Mutations in a nanobody designed against a bacterial nucleoid-associated protein

The target was a bacterial nucleoid-associated protein, or possibly one domain of it. The site lay along its N-terminal helix and took in part of a C-terminal helix and nearby loops. The binder was a nanobody with three binding loops, CDR1 to CDR3, and was numbered sequentially rather than by an antibody scheme. All structures and changes in binding were predicted by computation, and none was checked experimentally.

Target: MSLKDKYDLVKKAKELQKKLRAEVVEVNAGAVNIVINGEQKVQSVNIDKAQIDVNNLEKLEREIKSALEQAVTKSQQIAANIAKGMGLGF

Starting nanobody, the first lead: QVQLQESGGGLVQPGGSLRLSCIASGRTSGVQMMGWFRQVPGKERTFVSGILLLAGVAYYVNSVKGRFTISRDRAKNTVYLQMNSLKPEDTAVYYCAAIDLDKEVFYWGQGTQVTVSS

Computed backbone of the complex, before any changes:
Amino acid sequence: MSLKDKYDLVKKAKELQKKLRAEVVEVNAGAVNIVINGEQKVQSVNIDKAQIDVNNLEKLEREIKSALEQAVTKSQQIAANIAKGMGLGF
Amino acid sequence: QVQLQESGGGLVQPGGSLRLSCIASGRTSGVQMMGWFRQVPGKERTFVSGILLLAGVAYYVNSVKGRFTISRDRAKNTVYLQMNSLKPEDTAVYYCAAIDLDKEVFYWGQGTQVTVSS
Repeated sequence: MSLKDKYDLVKKAKELQKKLRAEVVEVNAGAVNIVINGEQKVQSVNIDKAQIDVNNLEKLEREIKSALEQAVTKSQQIAANIAKGMGLGF
Repeated sequence: QVQLQESGGGLVQPGGSLRLSCIASGRTSGVQMMGWFRQVPGKERTFVSGILLLAGVAYYVNSVKGRFTISRDRAKNTVYLQMNSLKPEDTAVYYCAAIDLDKEVFYWGQGTQVTVSS
């Protein structure tokens, strides 16, 4: 494999990785806010304490599960869209 | 160091299918991409397909698009290459690669022979 071919592959892969890292999405489920990027890396998690019922933590647990599921799904959609825009994948 | 173990090569007729597997072990935390390359005797090793391990985004050379599918199992540090509608031109030694994109370092497997012949 030529040095030029290695360079071109790495450059394209790094460009894609950079675009995936830069694209973020915010999801909200009740008291829970999650920001995630196109690599499925969580950027932040925030919980609005004003919406917490400490006598019903099961509600918070459901909201966390929902927020995580939405975050993963939206992250995968971002990744697919970026890959499609670069003529990659599928 | 990253160690790669390939399997799944063999002899098939044109139009046939093979599934290659590659398991990565060792210091894999810096590996962001895995993929497949192929080499015909007397020629340079060339890119076939790759996948970004975190995002699952796949890349293909044009000659294999629609026929080959790369996938990964993040839990097992494993990538697969499903090769369908194989042609004699696909005959080569197929090498798995693990790539640290930040360091620009390639780790290679030993290769597995794929032969497509009547």

1. F to V at position 106, in CDR3, was examined, and it greatly diminished predicted binding. The phenyl ring had rested against target M1, K6, L9 and V10, and the variant had no reliable binding mode. Valine was probably too short to cover this largely nonpolar patch.

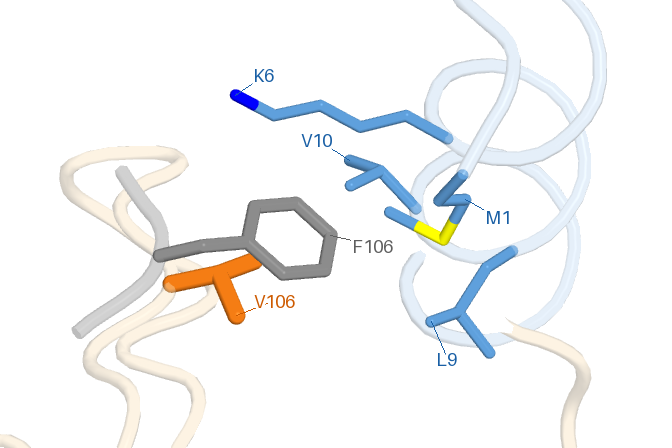
F to V at position 106 beside target M1, K6, L9 and V10, with the old side chain gray, the new one orange and target residues blue. Here and below, any dashes link polar atoms that lie close in one sampled model; a bond that most other predictions lack is treated as absent in the text.

2. For the variant with V to T at position 57, L to F at position 101 and F to L at position 106, computed affinity declined steeply. In CDR2, V57 had met target L16 and A79, while in CDR3, L101 had met target V10 and A13 and hydrogen-bonded through its backbone to K14. No dependable complex emerged, so added polarity at 57, added bulk at 101 and the lost ring at 106 were all possible causes.

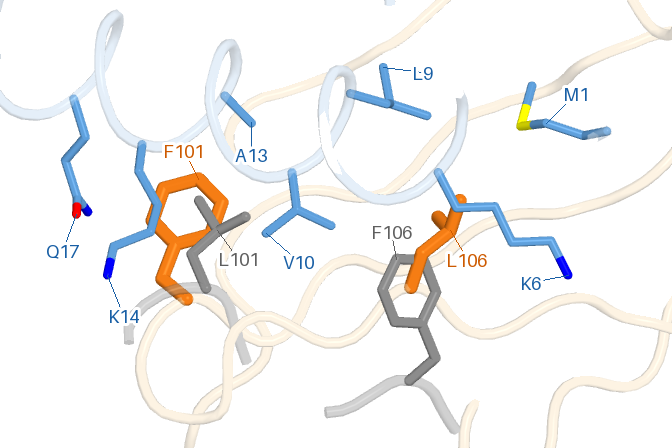
L to F at position 101 and F to L at position 106, near target L9, V10, A13 and K14.

3. With Y to E at position 59, I to L at position 99 and L to Y at position 101, affinity in silico fell far below that of the current lead. Y59 in CDR2 had lain against target L9 and L88, whereas I99 in CDR3 only grazed L9. The variant could not be placed with confidence. A charge among leucines may have been costly, as may the larger residue at 101.

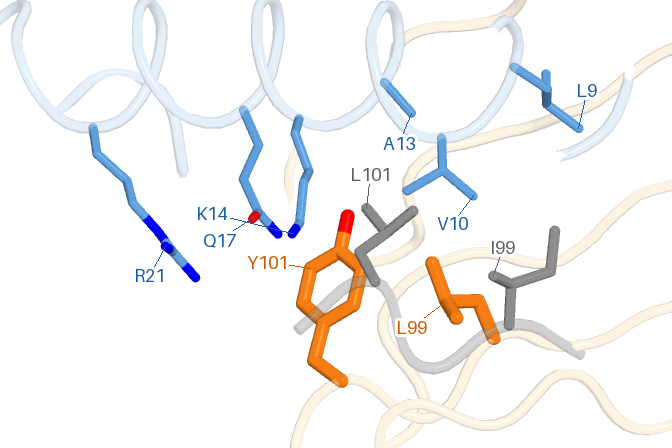
L to Y at position 101 and I to L at position 99, overlaid on the earlier pose near target L9, V10, A13 and K14.

4. L to P at position 101 probably impaired binding severely, and no credible complex was predicted. Proline restricts the backbone and lacks an amide hydrogen, so it may have disturbed both the backbone bond to target K14 and the packing on V10 and A13.

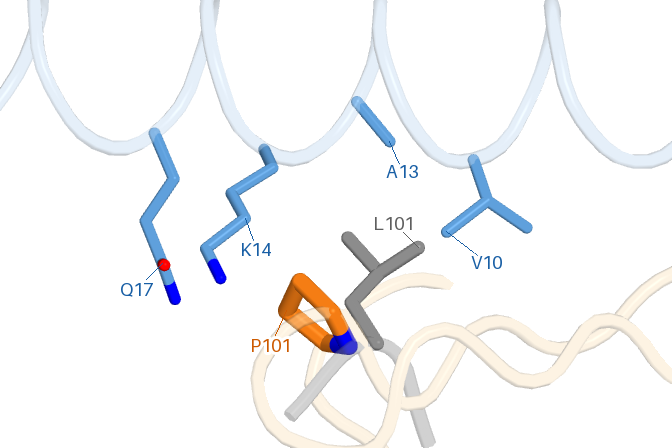
L to P at position 101, near target V10, A13 and K14.

5. With A to R at position 55, in CDR2, binding was presumably much reduced. Alanine had lightly brushed target L20, G38, E39 and A79, and the variant had no settled position. Despite the acidic E39 nearby, this pocket seemed unable to take a long, charged side chain.

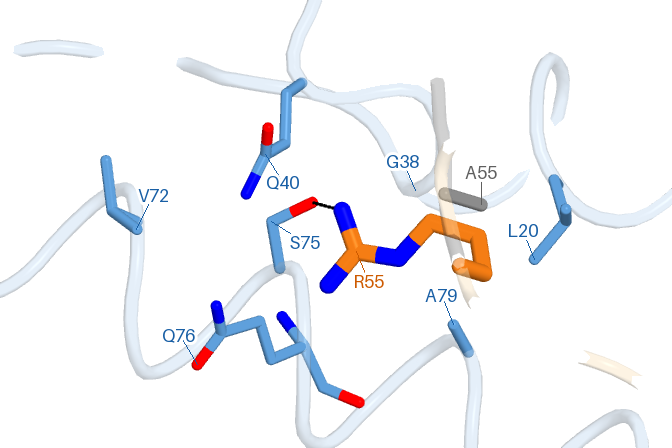
A to R at position 55, near target L20, G38, Q40 and A79.

6. With L to Y at position 52, I to V at position 99, D to G at position 102 and F to L at position 106, the binder was expected to bind far less avidly. In CDR2, Y52 kept the contact with target L16, reached Q17 and L20, and hydrogen-bonded to E39. However, L106 lost target M1 and V10, and framework E44 also lost M1. V99 remained marginal, and G102 gave up faint contacts. Losses near the target's N terminus may have outweighed the gains.

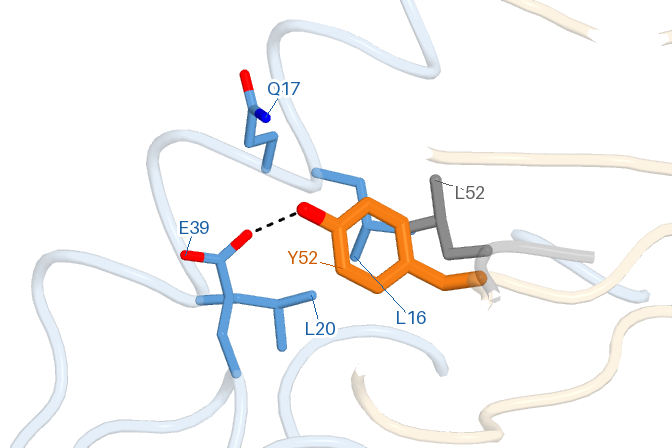
L to Y at position 52, near target L16, Q17, L20 and E39.

7. Q to D at position 32, Y to F at position 59 and F to Y at position 106 were examined together, and they enhanced predicted binding. In CDR1, Q32 had only skimmed target Q17, whereas D32 hydrogen-bonded to it and formed a salt bridge with R21. The binder shifted, so that F59 traded target L9 for K12 and A13, and Y106 left its patch for target Y7. No single mutation could be credited. All three were carried forward as the current lead.

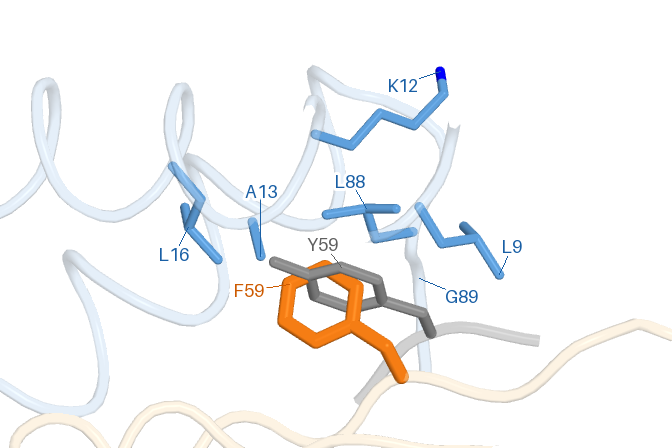
Y to F at position 59, near target L9, K12, A13 and L88.

8. For the variant with L to G at position 52, modelled affinity declined sharply. Leucine had covered target A13 and L16, and without it no reliable complex formed. Glycine probably left that surface bare and may have loosened CDR2.

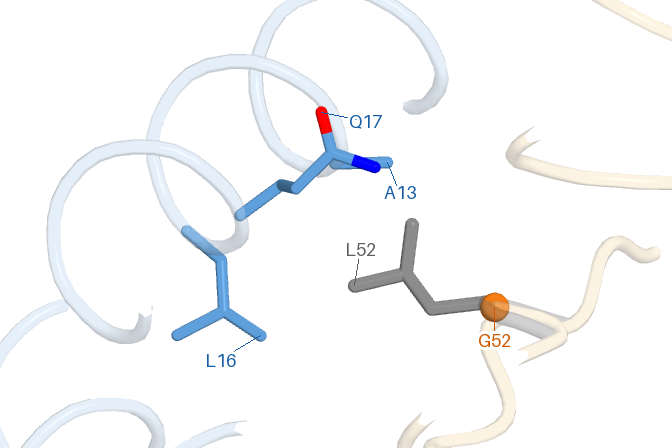
L to G at position 52, overlaid on the earlier pose near target A13, L16 and Q17.

9. With L to G at position 54, F to Y at position 59, E to D at position 104 and Y to F at position 106, affinity in silico dropped below that of the current lead. G54 in CDR2 lost most of the contact with target E39, while D104 in CDR3 preserved a salt bridge with K14. The binder moved, Y59 exchanged target K12 for L16, and F106 regained M1, K6 and V10. The lost leucine was one plausible cause.

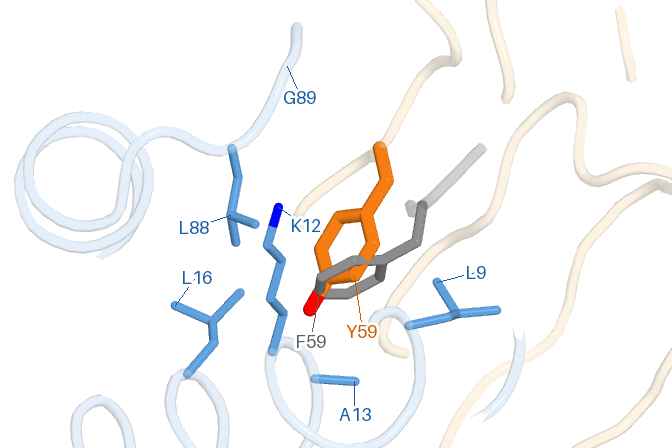
F to Y at position 59, near target K12, A13, L16 and L88.

10. A to S at position 55, F to Y at position 59 and E to A at position 104 probably made little net difference to binding. S55 kept alanine's light contacts, and Y59 met target L16, L88 and F90 as the binder shifted. A104 lost the salt bridge with target K14 but touched V10, and D32 lost its bridge with R21. New packing may have offset these losses. The current lead was kept.

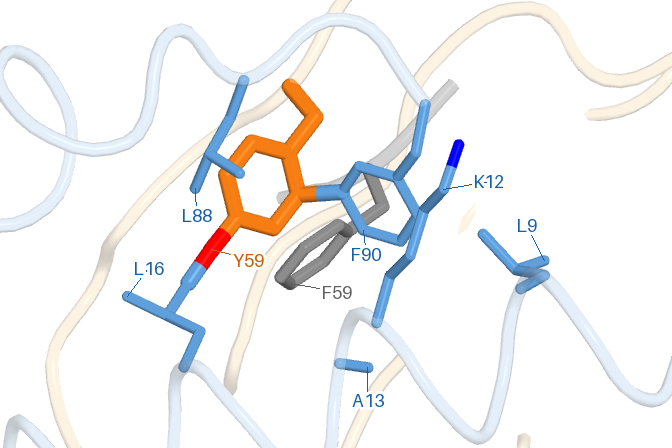
F to Y at position 59, near target L16, L88 and F90.

11. With L to I at position 52, D to Y at position 102 and Y to F at position 106, binding was presumably reduced. The branched I52 only brushed target A13 and L16, and Y102 forfeited the salt bridge that D102 made with target R21 in the current lead. F106 returned to target M1, K6, L9 and V10, which apparently did not compensate.

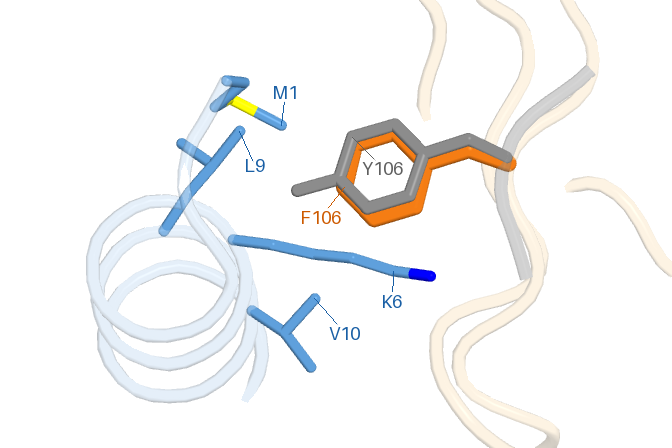
Y to F at position 106, with the old binder overlaid on the new pose, near target M1, K6, L9 and V10.

12. With M to T at position 33, in CDR1, the binder was predicted to bind much less avidly. Methionine had reached target A13, but threonine made no lasting contact. The binder shifted, and D32 lost its bridge with target R21. The long, nonpolar side chain probably helped to seat CDR1 on the helix.

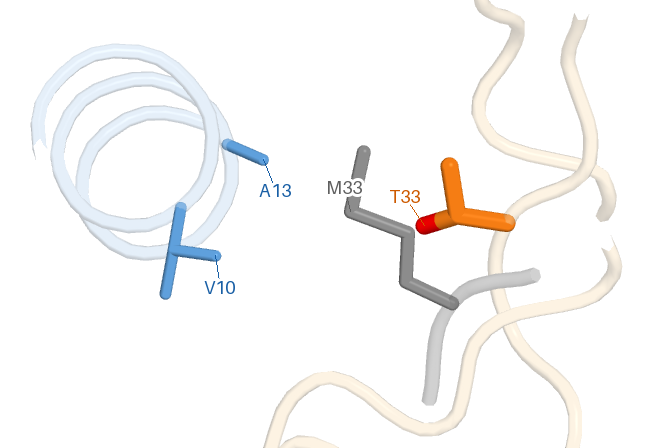
M to T at position 33, near target V10 and A13.

13. D to T at position 32, L to H at position 52, A to K at position 55 and F to T at position 59 were examined together, and they greatly diminished predicted binding. No trustworthy complex was obtained. Polar residues had replaced nonpolar ones facing target A13, L16 and L88, the charge facing R21 was gone, and lysine may have crowded position 55 as arginine seemed to.

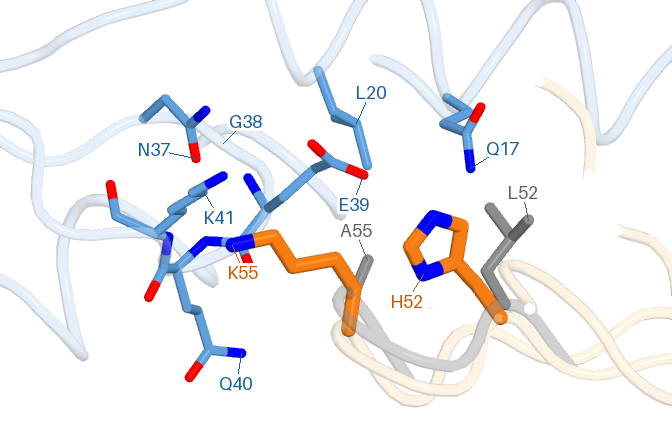
A to K at position 55 and L to H at position 52, overlaid on the earlier pose near target Q17, L20, G38 and E39.

14. For the variant with D to G at position 32, computed affinity held roughly steady. The hydrogen bond to target Q17 and the salt bridge with R21 disappeared, while binder L101 gained contact with A13 and Q17. Aspartate thus seemed dispensable, perhaps because exposed polar pairs compete with water. The current lead was unchanged.

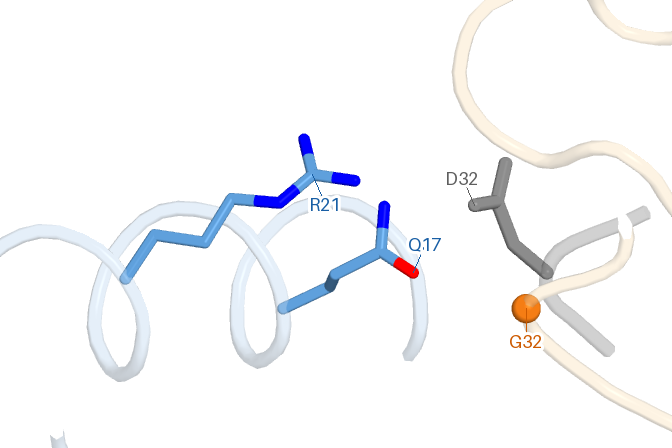
D to G at position 32, near target Q17 and R21.

15. With L to E at position 52, A to W at position 58, F to I at position 59 and Y to F at position 106, affinity in silico improved over the current lead. In CDR2, A58 had made no stable contact, whereas W58 lay against target G89 and F90 and formed a backbone hydrogen bond with G89. In the shifted complex, I59 kept target K12 and L88, and F106 recovered M1, K6, L9 and V10. E52 met target L16 and L20 but sat near the like-charged E39. Broader packing may have outweighed that repulsion, although no mutation was isolated. All four passed into the current lead.

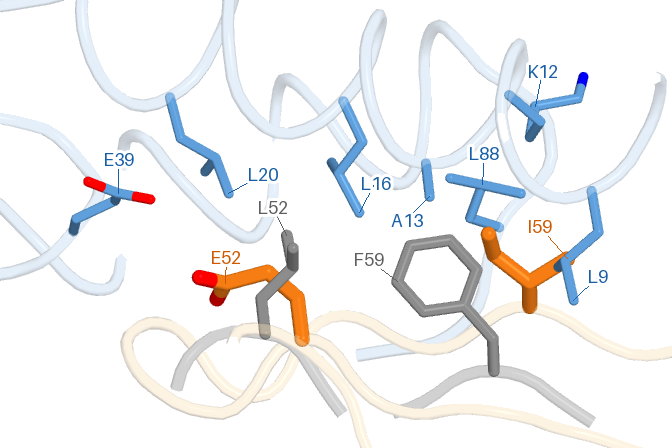
F to I at position 59 and L to E at position 52, near target K12, L16, L20, E39 and L88.

16. A to E at position 55, I to M at position 59 and L to F at position 101 probably impaired binding severely. The original residues had met target L20, K12 and L88, and A13 and K14, respectively, and the variant had no dependable binding mode. Another acid near target E39 and a ring at 101 were both plausible causes.

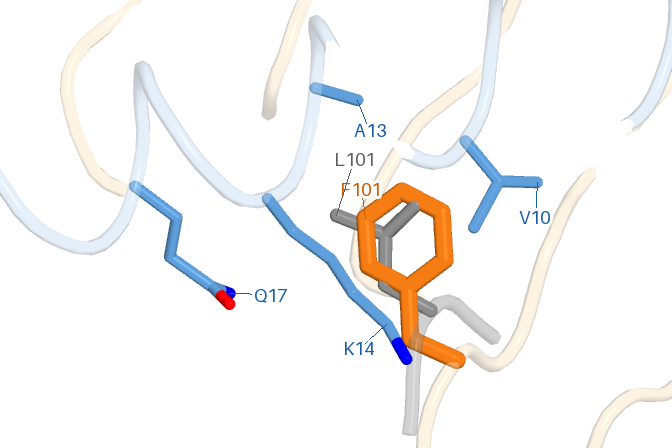
L to F at position 101, overlaid on the earlier pose near target V10, A13 and K14.

17. With I to Y at position 59, L to Y at position 101 and F to M at position 106, binding was presumably much reduced, and the complex could not be modelled confidently. Tyrosine at 59 had been tolerated earlier. This pointed tentatively to crowding against target A13 and K14 at 101, or to the missing ring at 106.

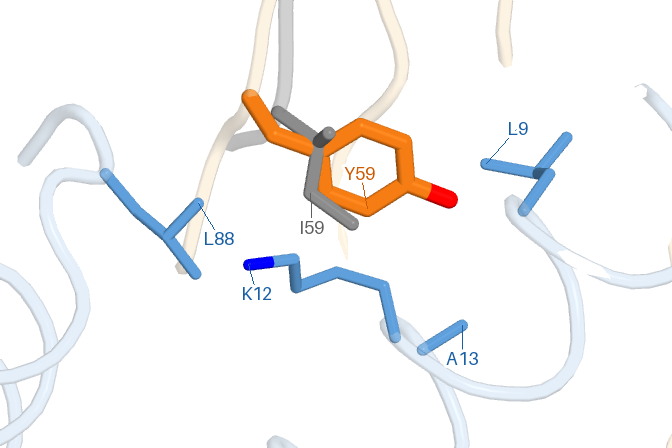
I to Y at position 59, overlaid on the earlier pose near target L9, K12, A13 and L88.

18. With A to S at position 55, the binder was expected to bind more avidly. Serine kept the contact with target L20, while binder E52 gained packing on E39 and framework Y60 on L88. Its small size probably suited the pocket, but its own contacts did not explain the gain. The mutation was retained.

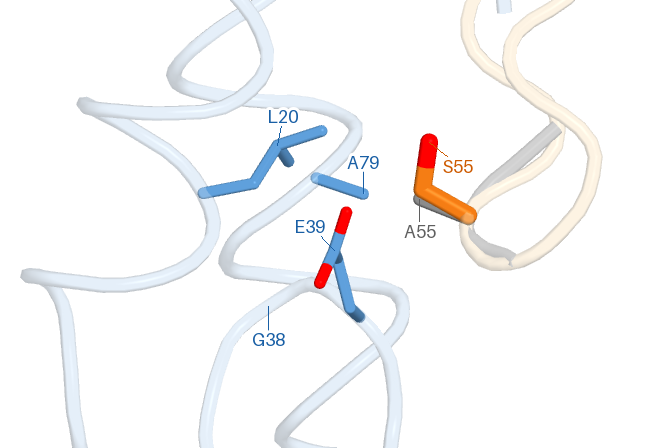
A to S at position 55, near target L20, G38, E39 and A79.

Variant 18 was the best design, with a confidently modelled interface and far better predicted binding than the start. It differed from the start by D32, E52, S55, W58 and I59.

Final nanobody: QVQLQESGGGLVQPGGSLRLSCIASGRTSGVDMMGWFRQVPGKERTFVSGIELLSGVWIYVNSVKGRFTISRDRAKNTVYLQMNSLKPEDTAVYYCAAIDLDKEVFYWGQGTQVTVSS

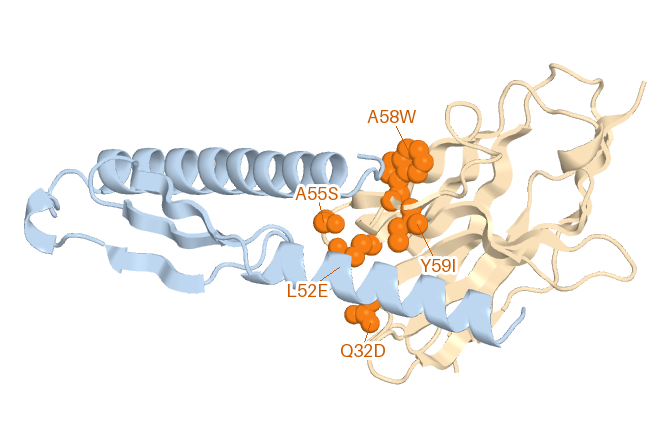
The final complex, with the target pale blue, the binder pale orange and side chains that differ from the start as orange spheres.

Overall, the predictions favored nonpolar coverage of the target's N-terminal helix. This came from an aromatic residue at binder position 106 (finally phenylalanine, over target M1, K6, L9 and V10), leucine at 101 and methionine at 33, with framework F37 and F47 on target L9. In CDR2 they favored a small residue at 55, preferably serine, and a substantial side chain at 52, where leucine or glutamate served. V57, W58 and a hydrophobic residue at 59 covered target L88 to F90, although their individual contributions were not established. Salt bridges from positions 32 and 104 appeared replaceable.

The clearest mutations to avoid, each disfavored on its own, were valine at 106, proline at 101, arginine at 55, glycine at 52 and threonine at 33. Aromatic residues at 101, other charged residues at 55 and polar, nonaromatic residues at 59 also fared poorly in the predictions, but were tested only alongside other mutations.